Student: What stands out to me at this site is a glutamate on a target helix. It sits close to a lysine from the binder, with greasy residues around it. The target is the bacterial FAD assembly factor SdhE, and the binder is a nanobody.
Target sequence: MDILRKKLLFRSSHRGTKEMDILLGTFFKDNYDLLNEKELLEFKLLLMITDKALSDWLIMGKNAPEIDNIEISKRLKEYVIKRALKN
Starting nanobody: QVQLQESGGGLVQAGGSLRLSCAASGSILSPELRGWYRQAPGKQREFVAISLSGVIYYAGSVKGRFTISRDNAKNTVYLQMNSLEPEDTAVYYCNVQTTDGEYWGQGTQVTVSA

A model of the two together, with the target as the first chain:
Amino acid sequence: MDILRKKLLFRSSHRGTKEMDILLGTFFKDNYDLLNEKELLEFKLLLMITDKALSDWLIMGKNAPEIDNIEISKRLKEYVIKRALKN
Amino acid sequence: QVQLQESGGGLVQAGGSLRLSCAASGSILSPELRGWYRQAPGKQREFVAISLSGVIYYAGSVKGRFTISRDNAKNTVYLQMNSLEPEDTAVYYCNVQTTDGEYWGQGTQVTVSA
């Protein structure tokens, strides 16, 4: 299996799930002391959403009222924008 | 301590409906998540529906067919299941999550025949 094929296999096997797990994990690490009890439970609710749905909403800008209705999702969007601007 | 008791399971034909109930005993501190999970034989337990302060989220496989609701006076959460399919056959579990802990019911069997 050539190098290009191995890279494509790796990216397709690890792309969505790992990226969202890392993003949500770093968001929680950076903010957990700032979250109230409701926001902690809202974060648990966000973790139940599929990586596909979160990535579509957060990265691709797809409309998802069920995610927008979770109030902490605004803080997640702001966090992602802030992180992208630092790069 | 919080105890959860499910009811309303049973055998139903495909296309039919069932309403599950989950009665809670004891005081549940707010805020809390209340929801439903299910486990089919040989499969992992999977999320069905959950609510937090009026925010509701459904698994893709049940969205549009199942409705979660509450009756706060009876301290009870419901799952209205419409347009049932054989693939909905599972043990359904009620779940409550607070900052103090996580509580599960005993489960109620739902069987959907062709």
Which residues are these, and what else holds the complex together?

Tutor: The glutamate is the target's Glu66, and the binder's Lys63 forms a salt bridge with it. Binder Tyr57 also packs there and on target Ile49. Along the target's helix, binder Pro31 covers Glu37, Lys38 and Leu41, Leu33 meets Leu41, and Leu52 meets Leu41 and Glu42. Binder Tyr37, Phe47 and Ile50 surround target Met48. In the third binding loop (CDR3), Gln97 hydrogen-bonds to target Lys44 and Thr99 touches Glu37. Numbers simply count along each chain, so they aren't a standard antibody scheme. Everything we discuss, structures and binding effects alike, is inferred by computation, not observed in an experiment.

Student: The first candidate carries Ile50Met in CDR2 and Thr99Val in CDR3. Would it bind the target better or worse than the starting design?

Tutor: Better, by prediction, so both substitutions carry forward. Ile50 rests on target Met48, while Met50 reaches Leu45 as well. Thr99 touches Glu37, and Val99 adds Leu4. Nearby, binder Leu33 gains Lys44 and Tyr57 gains Leu45. A plausible reason is that less polar or longer side chains suit this greasy surface, but the pair can't be separated.

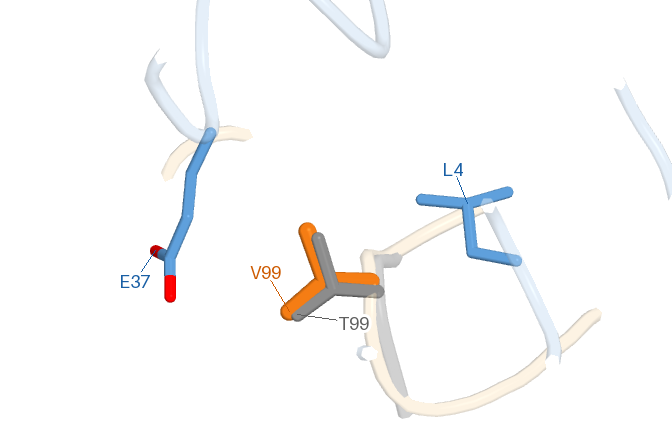
Thr99Val beside target residues Leu4 and Glu37, with the old side chain in gray, the new one in orange and the target in blue. Here and below, any dashes link polar atoms that lie close in one sampled model; some don't hold up in repeat predictions, and the text doesn't count them.

Student: Next come Leu52Arg and Tyr57Arg, both in CDR2. Do they undermine what the best design so far already does well?

Tutor: Yes, badly: predicted binding is far worse, and the best design so far stands. Leu52 packs on target Leu41 and Glu42, and Tyr57 on Leu45, Ile49 and Glu66. With two arginines, the model settles on no trustworthy placement, so there are no new contacts to read. Both positions touch a glutamate, yet they also touch greasy residues, where a charge is probably costly.

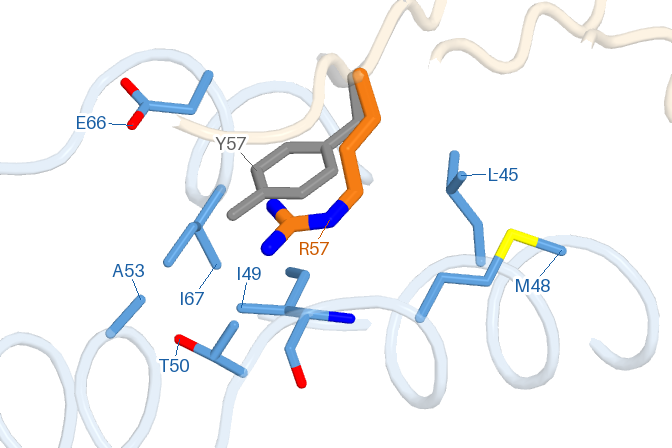
Tyr57Arg beside target residues Leu45, Met48, Ile49 and Glu66.

Student: Gain, loss or no change from Ser30Leu in CDR1 together with Leu52Phe and Ser53Thr in CDR2?

Tutor: A large loss, according to the predictions, so none of the three is kept. Ser30 only grazes target Glu37 and Ser53 only grazes Lys38, whereas Leu52 has firm contact with Leu41 and Glu42. The variant's pose is too uncertain to show what replaces them. All three substitutions add bulk, which may crowd the surface, but the test can't say which one matters.

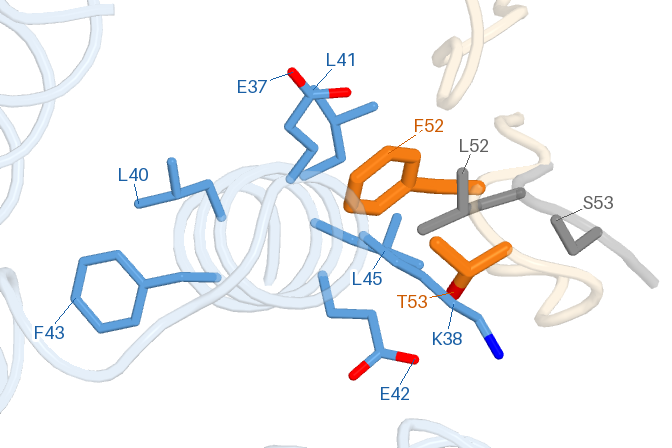
Leu52Phe and Ser53Thr beside target residues Lys38, Leu41 and Glu42.

Student: Leu52Lys comes with Glu102Lys, which is in CDR3. Should I be worried about binding?

Tutor: Yes, it is predicted to weaken severely, and the best design so far is unchanged. Leu52 again gives up its packing on target Leu41 and Glu42, while Glu102 has no steady contact with the target at this stage. The variant has no dependable modelled pose. A charged lysine is probably a poor partner for Leu41, though the second substitution may contribute too.

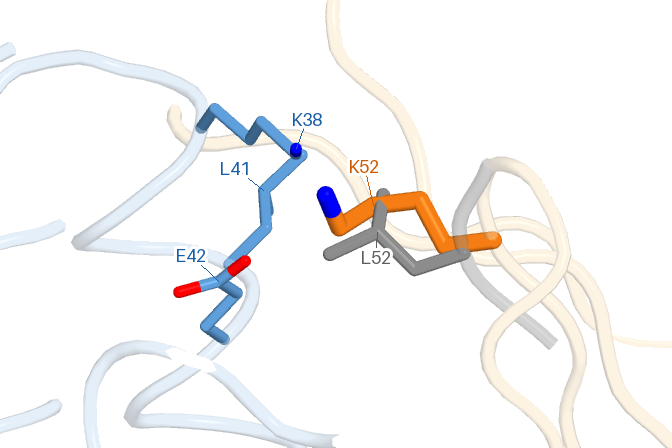
Leu52Lys beside target residues Lys38, Leu41 and Glu42.

Student: Now a single substitution, Pro31Ile in CDR1. If I introduce it, does binding go down?

Tutor: Yes, the predictions have it dropping, though not drastically, so Pro31 stays. Proline lies against target Glu37, Lys38 and Leu41. Isoleucine is also nonpolar, so greasiness alone doesn't account for the loss. The variant's placement is unreliable, and the contacts leave the result unexplained.

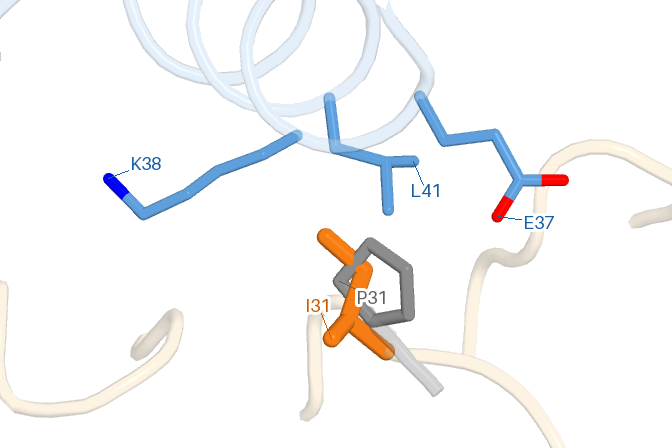
Pro31Ile beside target residues Glu37, Lys38 and Leu41.

Student: True or false: Tyr57Trp, alone, would boost the binder's affinity for the target.

Tutor: False; the predicted affinity goes down, and Tyr57 is retained. Tyrosine packs on target Leu45, Ile49 and Glu66. Tryptophan is aromatic too, so an aromatic ring is evidently not enough by itself to satisfy this spot in the model. With no clear pose for the variant, the contacts can't tell us more.

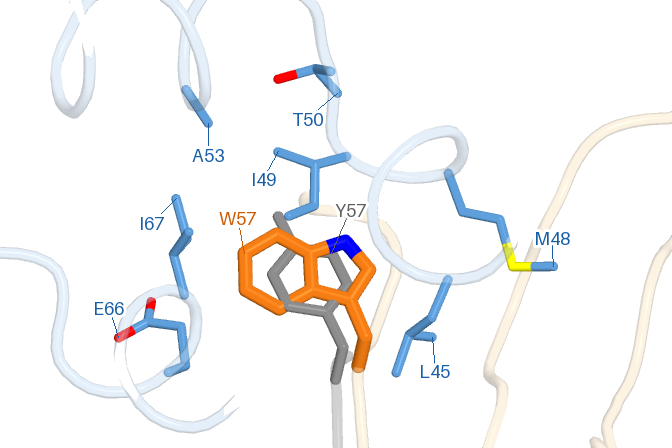
Tyr57Trp beside target residues Leu45, Met48, Ile49 and Glu66.

Student: The next candidate pairs Glu32Arg in CDR1 with Met50Leu in CDR2. Better or worse than the best design so far?

Tutor: Far worse, by prediction, and neither substitution is adopted. Glu32 makes only marginal contact with target Leu41, while Met50 packs on Leu45 and Met48. The new arrangement can't be read with confidence. Glu32Arg reverses a charge near a stretch of target that includes Lys38 and Lys44, which might cause repulsion. Still, this pairing doesn't show that Met50Leu is harmful.

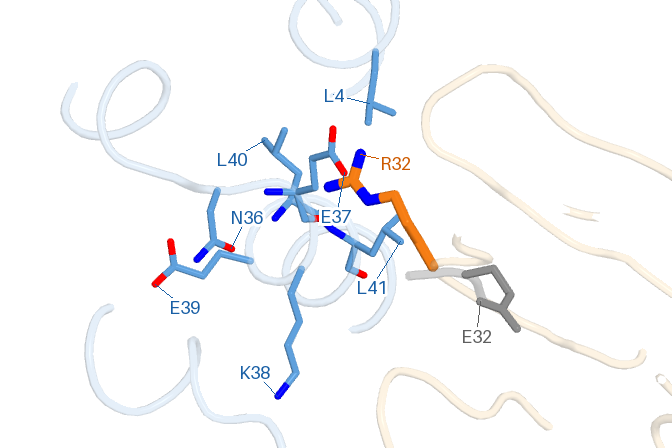
Glu32Arg beside target residues Glu37, Lys38 and Leu41.

Student: Then Pro31Tyr and Leu33Asp, both in CDR1. Do they undermine the best design so far, or build on it?

Tutor: They undermine it heavily in the predictions, so Pro31 and Leu33 remain. Pro31 covers target Glu37, Lys38 and Leu41, and Leu33 packs on Leu41 and Lys44. You might hope Asp33 would pair with Lys44, but no reliable pose supports that. A likely problem is placing a charge against Leu41, although Pro31Tyr could share the blame.

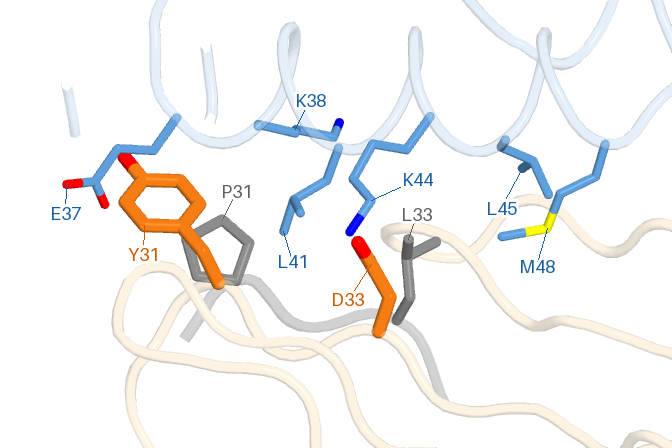
Pro31Tyr and Leu33Asp beside target residues Glu37, Lys38, Leu41 and Lys44.

Student: Gain, loss or no change from Ser53Phe plus Tyr57Phe in CDR2?

Tutor: A plain loss is predicted, and the best design so far keeps its place. Ser53 merely skims target Lys38; Tyr57 is the one with substantial contacts, to Leu45, Ile49 and Glu66. Phe57 keeps the ring and loses the hydroxyl, while Phe53 adds a large greasy group. Which change hurts is unclear, and the model offers no firm pose to decide it.

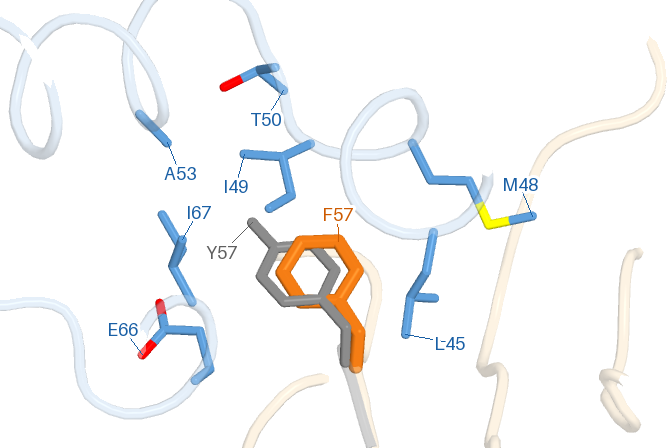
Tyr57Phe beside target residues Leu45, Met48, Ile49 and Glu66.

Student: Tyr57Phe appears again, now with Ser30Asn in CDR1 and Thr98Lys in CDR3. Should this combination worry me?

Tutor: Yes, predicted binding falls a long way, and all three are dropped. Ser30 and Thr98 have only slight contact, with target Glu37 and Leu41 respectively, while Tyr57 packs as before. The variant's contacts are unresolved. Thr98Lys brings a positive charge towards a helix that already carries Lys44, which could be unfavorable, but three changes at once prevent a clear verdict.

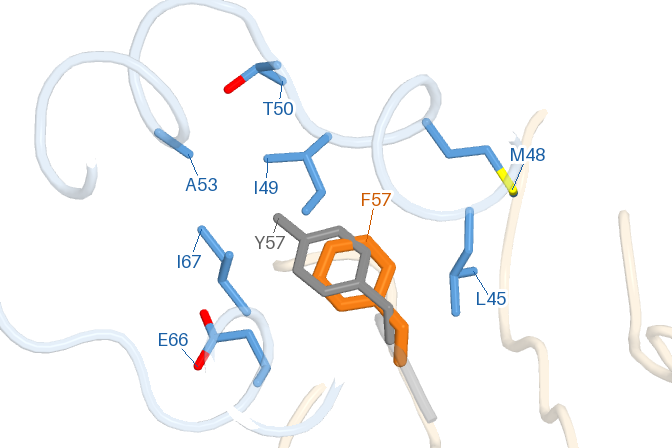
Tyr57Phe, in the candidate with Ser30Asn and Thr98Lys, beside target residues Leu45, Met48, Ile49 and Glu66.

Student: Leu33Ile is a very conservative change. If I make it alone, does binding go down?

Tutor: Yes, and the predicted drop is large, so Leu33 stays. Leucine packs on target Leu41 and Lys44. Isoleucine has the same size and greasiness, differing only in where it branches. The contacts don't explain so large an effect, and the variant's pose is too doubtful to help.

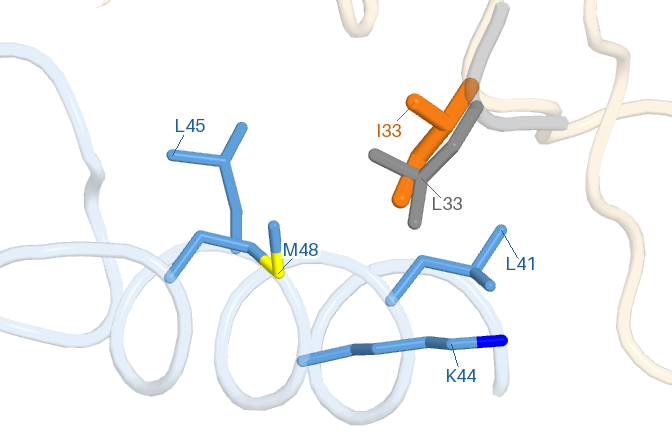
Leu33Ile beside target residues Leu41, Lys44, Leu45 and Met48.

Student: True or false: Leu33Asp in CDR1 combined with Tyr57Asp in CDR2 would boost affinity.

Tutor: False; the predicted affinity goes down sharply, and neither aspartate is carried forward. Leu33 gives up packing on target Leu41 and Lys44, and Tyr57 on Leu45, Ile49 and Glu66. No new contacts can be trusted. Asp57 would put a negative charge near the negative Glu66, a likely source of repulsion, though the two substitutions aren't tested apart.

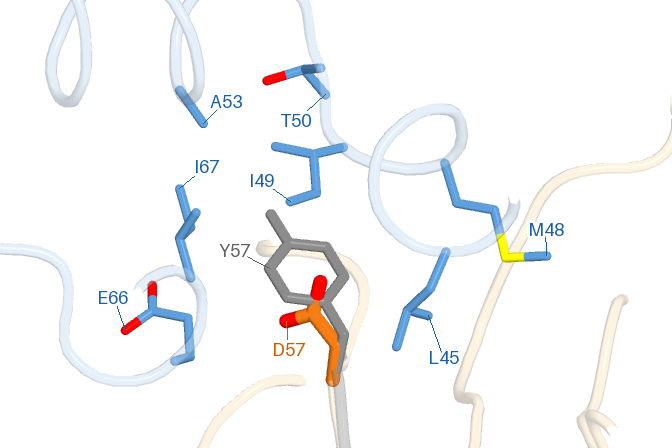
Tyr57Asp beside target residues Leu45, Met48, Ile49 and Glu66.

Student: Now Tyr57Leu, on its own. Is it better or worse than the best design so far?

Tutor: Better, by prediction, and Leu57 becomes part of the best design so far. Tyrosine packs on target Leu45, Ile49 and Glu66; leucine keeps all three and adds Met48. Binder Leu33 also gains contact with Leu45. A compact, greasy side chain probably suits this cluster of nonpolar target residues. Because this is a single substitution, the gain belongs to it.

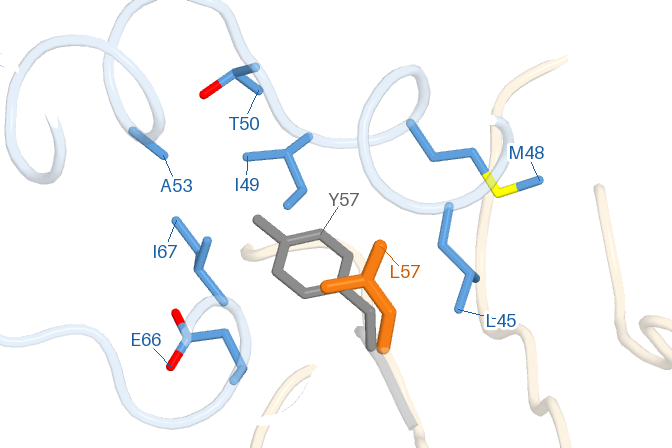
Tyr57Leu beside target residues Leu45, Met48, Ile49 and Glu66.

Student: The next candidate has Val55Thr in CDR2, with Gln97Glu and Thr98Gly in CDR3. Does that undermine the best design so far?

Tutor: No, it builds on it: binding is predicted to improve, and all three carry forward. Gln97 has only loose contact with the target by this point, whereas Glu97 forms salt bridges with Lys7 and Lys44. Binder Glu102, itself unchanged, now pairs with the same two lysines. Thr55 keeps Ile70 but loses Val55's packing on Asn69, and Gly98, like Thr98, makes only slight contact. Opposite charges are the likeliest help, though the three aren't separated.

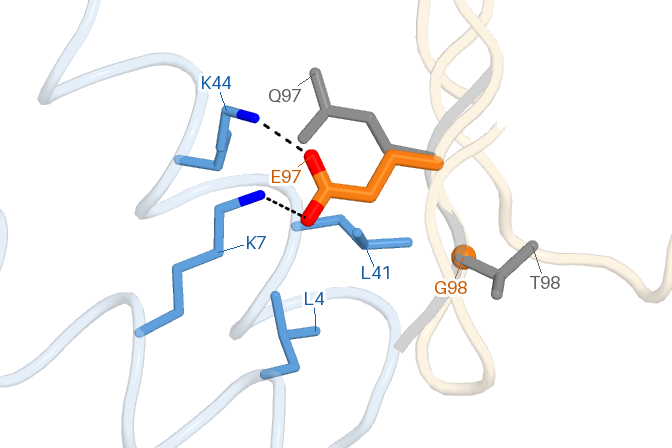
Gln97Glu and Thr98Gly beside target residues Leu4, Lys7, Leu41 and Lys44.

Student: Leu33Ile returns, this time with Glu97Asp. Gain, loss or no change?

Tutor: A loss, by prediction, so Leu33 and Glu97 stay. Ile33 retains leucine's contacts with target Leu41, Lys44 and Leu45. Asp97 keeps its salt bridge with Lys44 but loses the one with Lys7. Aspartate is shorter than glutamate, which may explain the lost partner, yet Leu33Ile could also contribute.

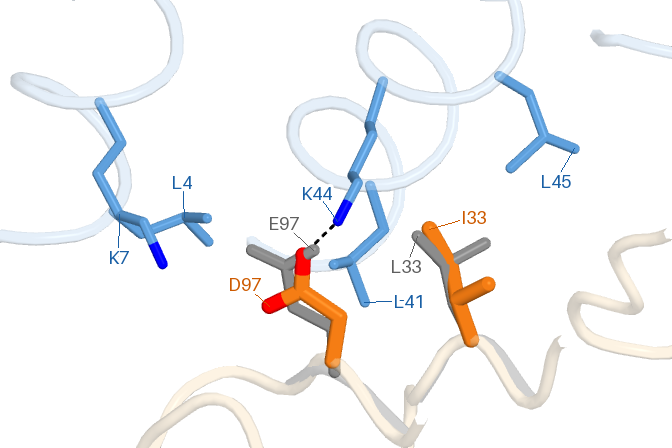
Leu33Ile and Glu97Asp beside target residues Lys7, Leu41, Lys44 and Leu45.

Student: What about Leu33Tyr with Leu57Phe? Should I expect trouble?

Tutor: Yes, predicted binding worsens greatly, and both leucines are kept. Leu33 packs on target Leu41, Lys44 and Leu45; Leu57 packs on Leu45, Ile49 and Glu66. The model gives no secure view of the two rings. They are bulkier than leucine and may not fit, but the test doesn't say which does more damage.

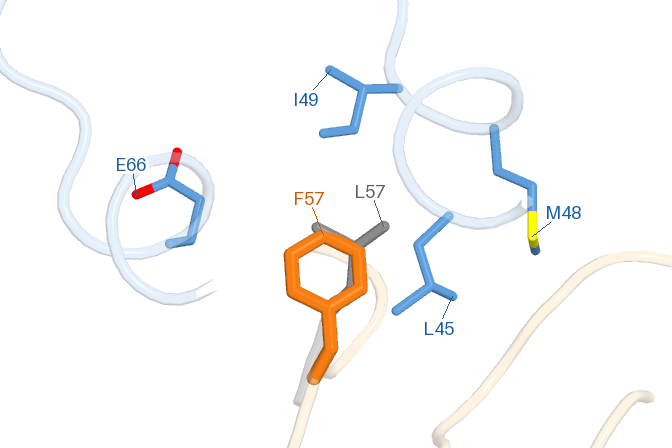
Leu57Phe beside target residues Leu45, Met48, Ile49 and Glu66.

Student: If I introduce Met50Gln and Leu57Ile, both in CDR2, does binding go down?

Tutor: Yes, a large drop is predicted, and the best design so far is unchanged. Gln50 holds on to target Leu45 but loses Met48. Ile57 loses Leu45, keeps Ile49 and Glu66, and picks up Ile70, while binder Thr55 gains Asn69. Those gains evidently don't compensate. Polar glutamine is probably a weaker match for Met48, but Leu57Ile can't be cleared.

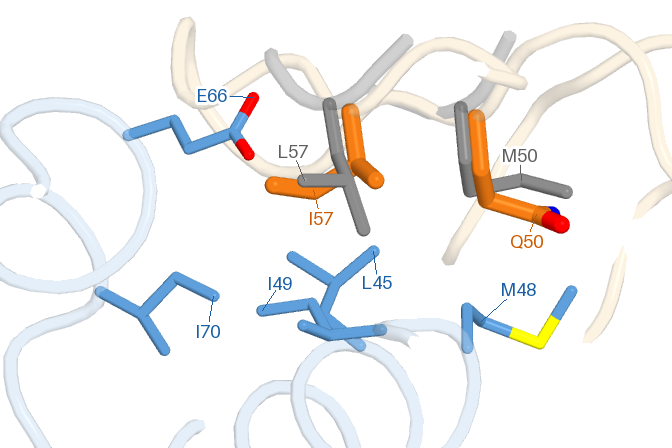
Met50Gln and Leu57Ile beside target residues Leu45, Met48, Ile49, Glu66 and Ile70.

Student: True or false: Leu33Ile plus Met50Leu would boost affinity. I've seen each of these before, in other company.

Tutor: True; the predicted affinity goes up, and both carry forward. Ile33 still packs on target Leu41, Lys44 and Leu45, and Leu50 still packs on Leu45 and Met48. Elsewhere, contacts are actually lost: Leu57 with Leu45, Glu97's packing on Lys44 (its salt bridge remains), and Glu102's salt bridge with Lys44. So the contacts don't explain the gain. It does show that the effect of a substitution can depend on its surroundings.

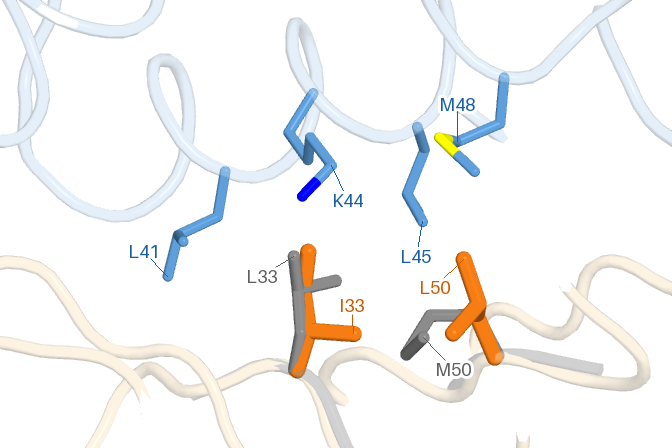
Leu33Ile and Met50Leu beside target residues Leu41, Lys44, Leu45 and Met48.

Student: And Leu57Trp with Glu97Lys: better or worse than the best design so far?

Tutor: Far worse, by prediction, so Leu57 and Glu97 stay. Leu57 packs on target Ile49 and Glu66, and Glu97 has salt bridges with Lys7 and Lys44. The variant's pose isn't dependable. Lys97 would face those two lysines with a matching charge, so repulsion is a likely factor, with Leu57Trp possibly adding to it.

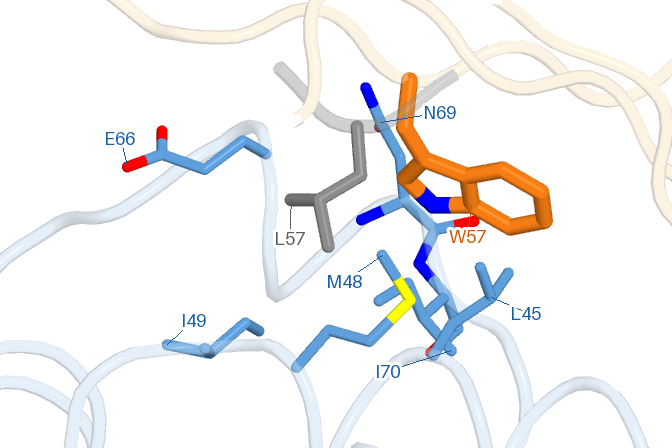
Leu57Trp beside target residues Leu45, Met48, Ile49, Glu66 and Ile70.

Student: So which design comes out on top?

Tutor: The one with Ile33, Leu50, Thr55, Leu57, Glu97, Gly98 and Val99. It is predicted to bind far better than the starting nanobody, with moderate confidence in its modelled interface.
Final nanobody: QVQLQESGGGLVQAGGSLRLSCAASGSILSPEIRGWYRQAPGKQREFVALSLSGTILYAGSVKGRFTISRDNAKNTVYLQMNSLEPEDTAVYYCNVEGVDGEYWGQGTQVTVSA

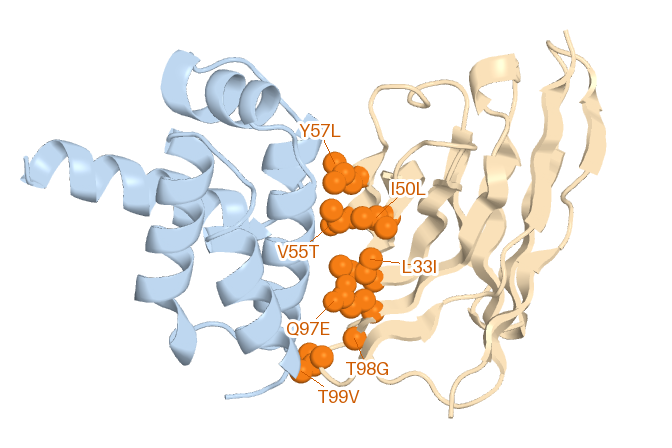
The whole final complex, with the target in pale blue, the binder in pale orange and the side chains that differ from the start as orange spheres.

Student: What does this target want from a binder, then?

Tutor: The predictions favor a greasy center flanked by well-placed charges. At the center, binder positions 33, 50, 52 and 57 meet target Leu41, Leu45, Met48 and Ile49, and they call for compact nonpolar side chains. Position 57 is the clearest case: leucine beats tyrosine on its own, tryptophan alone is worse, and every charged or other aromatic choice there loses, though in company. At 52, leucine is safest, since arginine, lysine and phenylalanine all appear in losing combinations. At 33, isoleucine loses alone but wins alongside Leu50, so its value depends on context.

At the edge, Pro31 is worth keeping against Glu37, Lys38 and Leu41, and Val99 suits Leu4 and Glu37. In CDR3, an acidic residue at 97 suits Lys7 and Lys44. Glutamate looks better than the shorter aspartate, and lysine looks like a poor choice, though neither is tested alone there. Glu102 supports the same charge pairing. Lys63 pairs with Glu66 throughout the readable poses, but no substitution tests it.

What to avoid, then, is charge against the leucines, extra bulk at 52 or 57, and positive charge facing Lys7 and Lys44.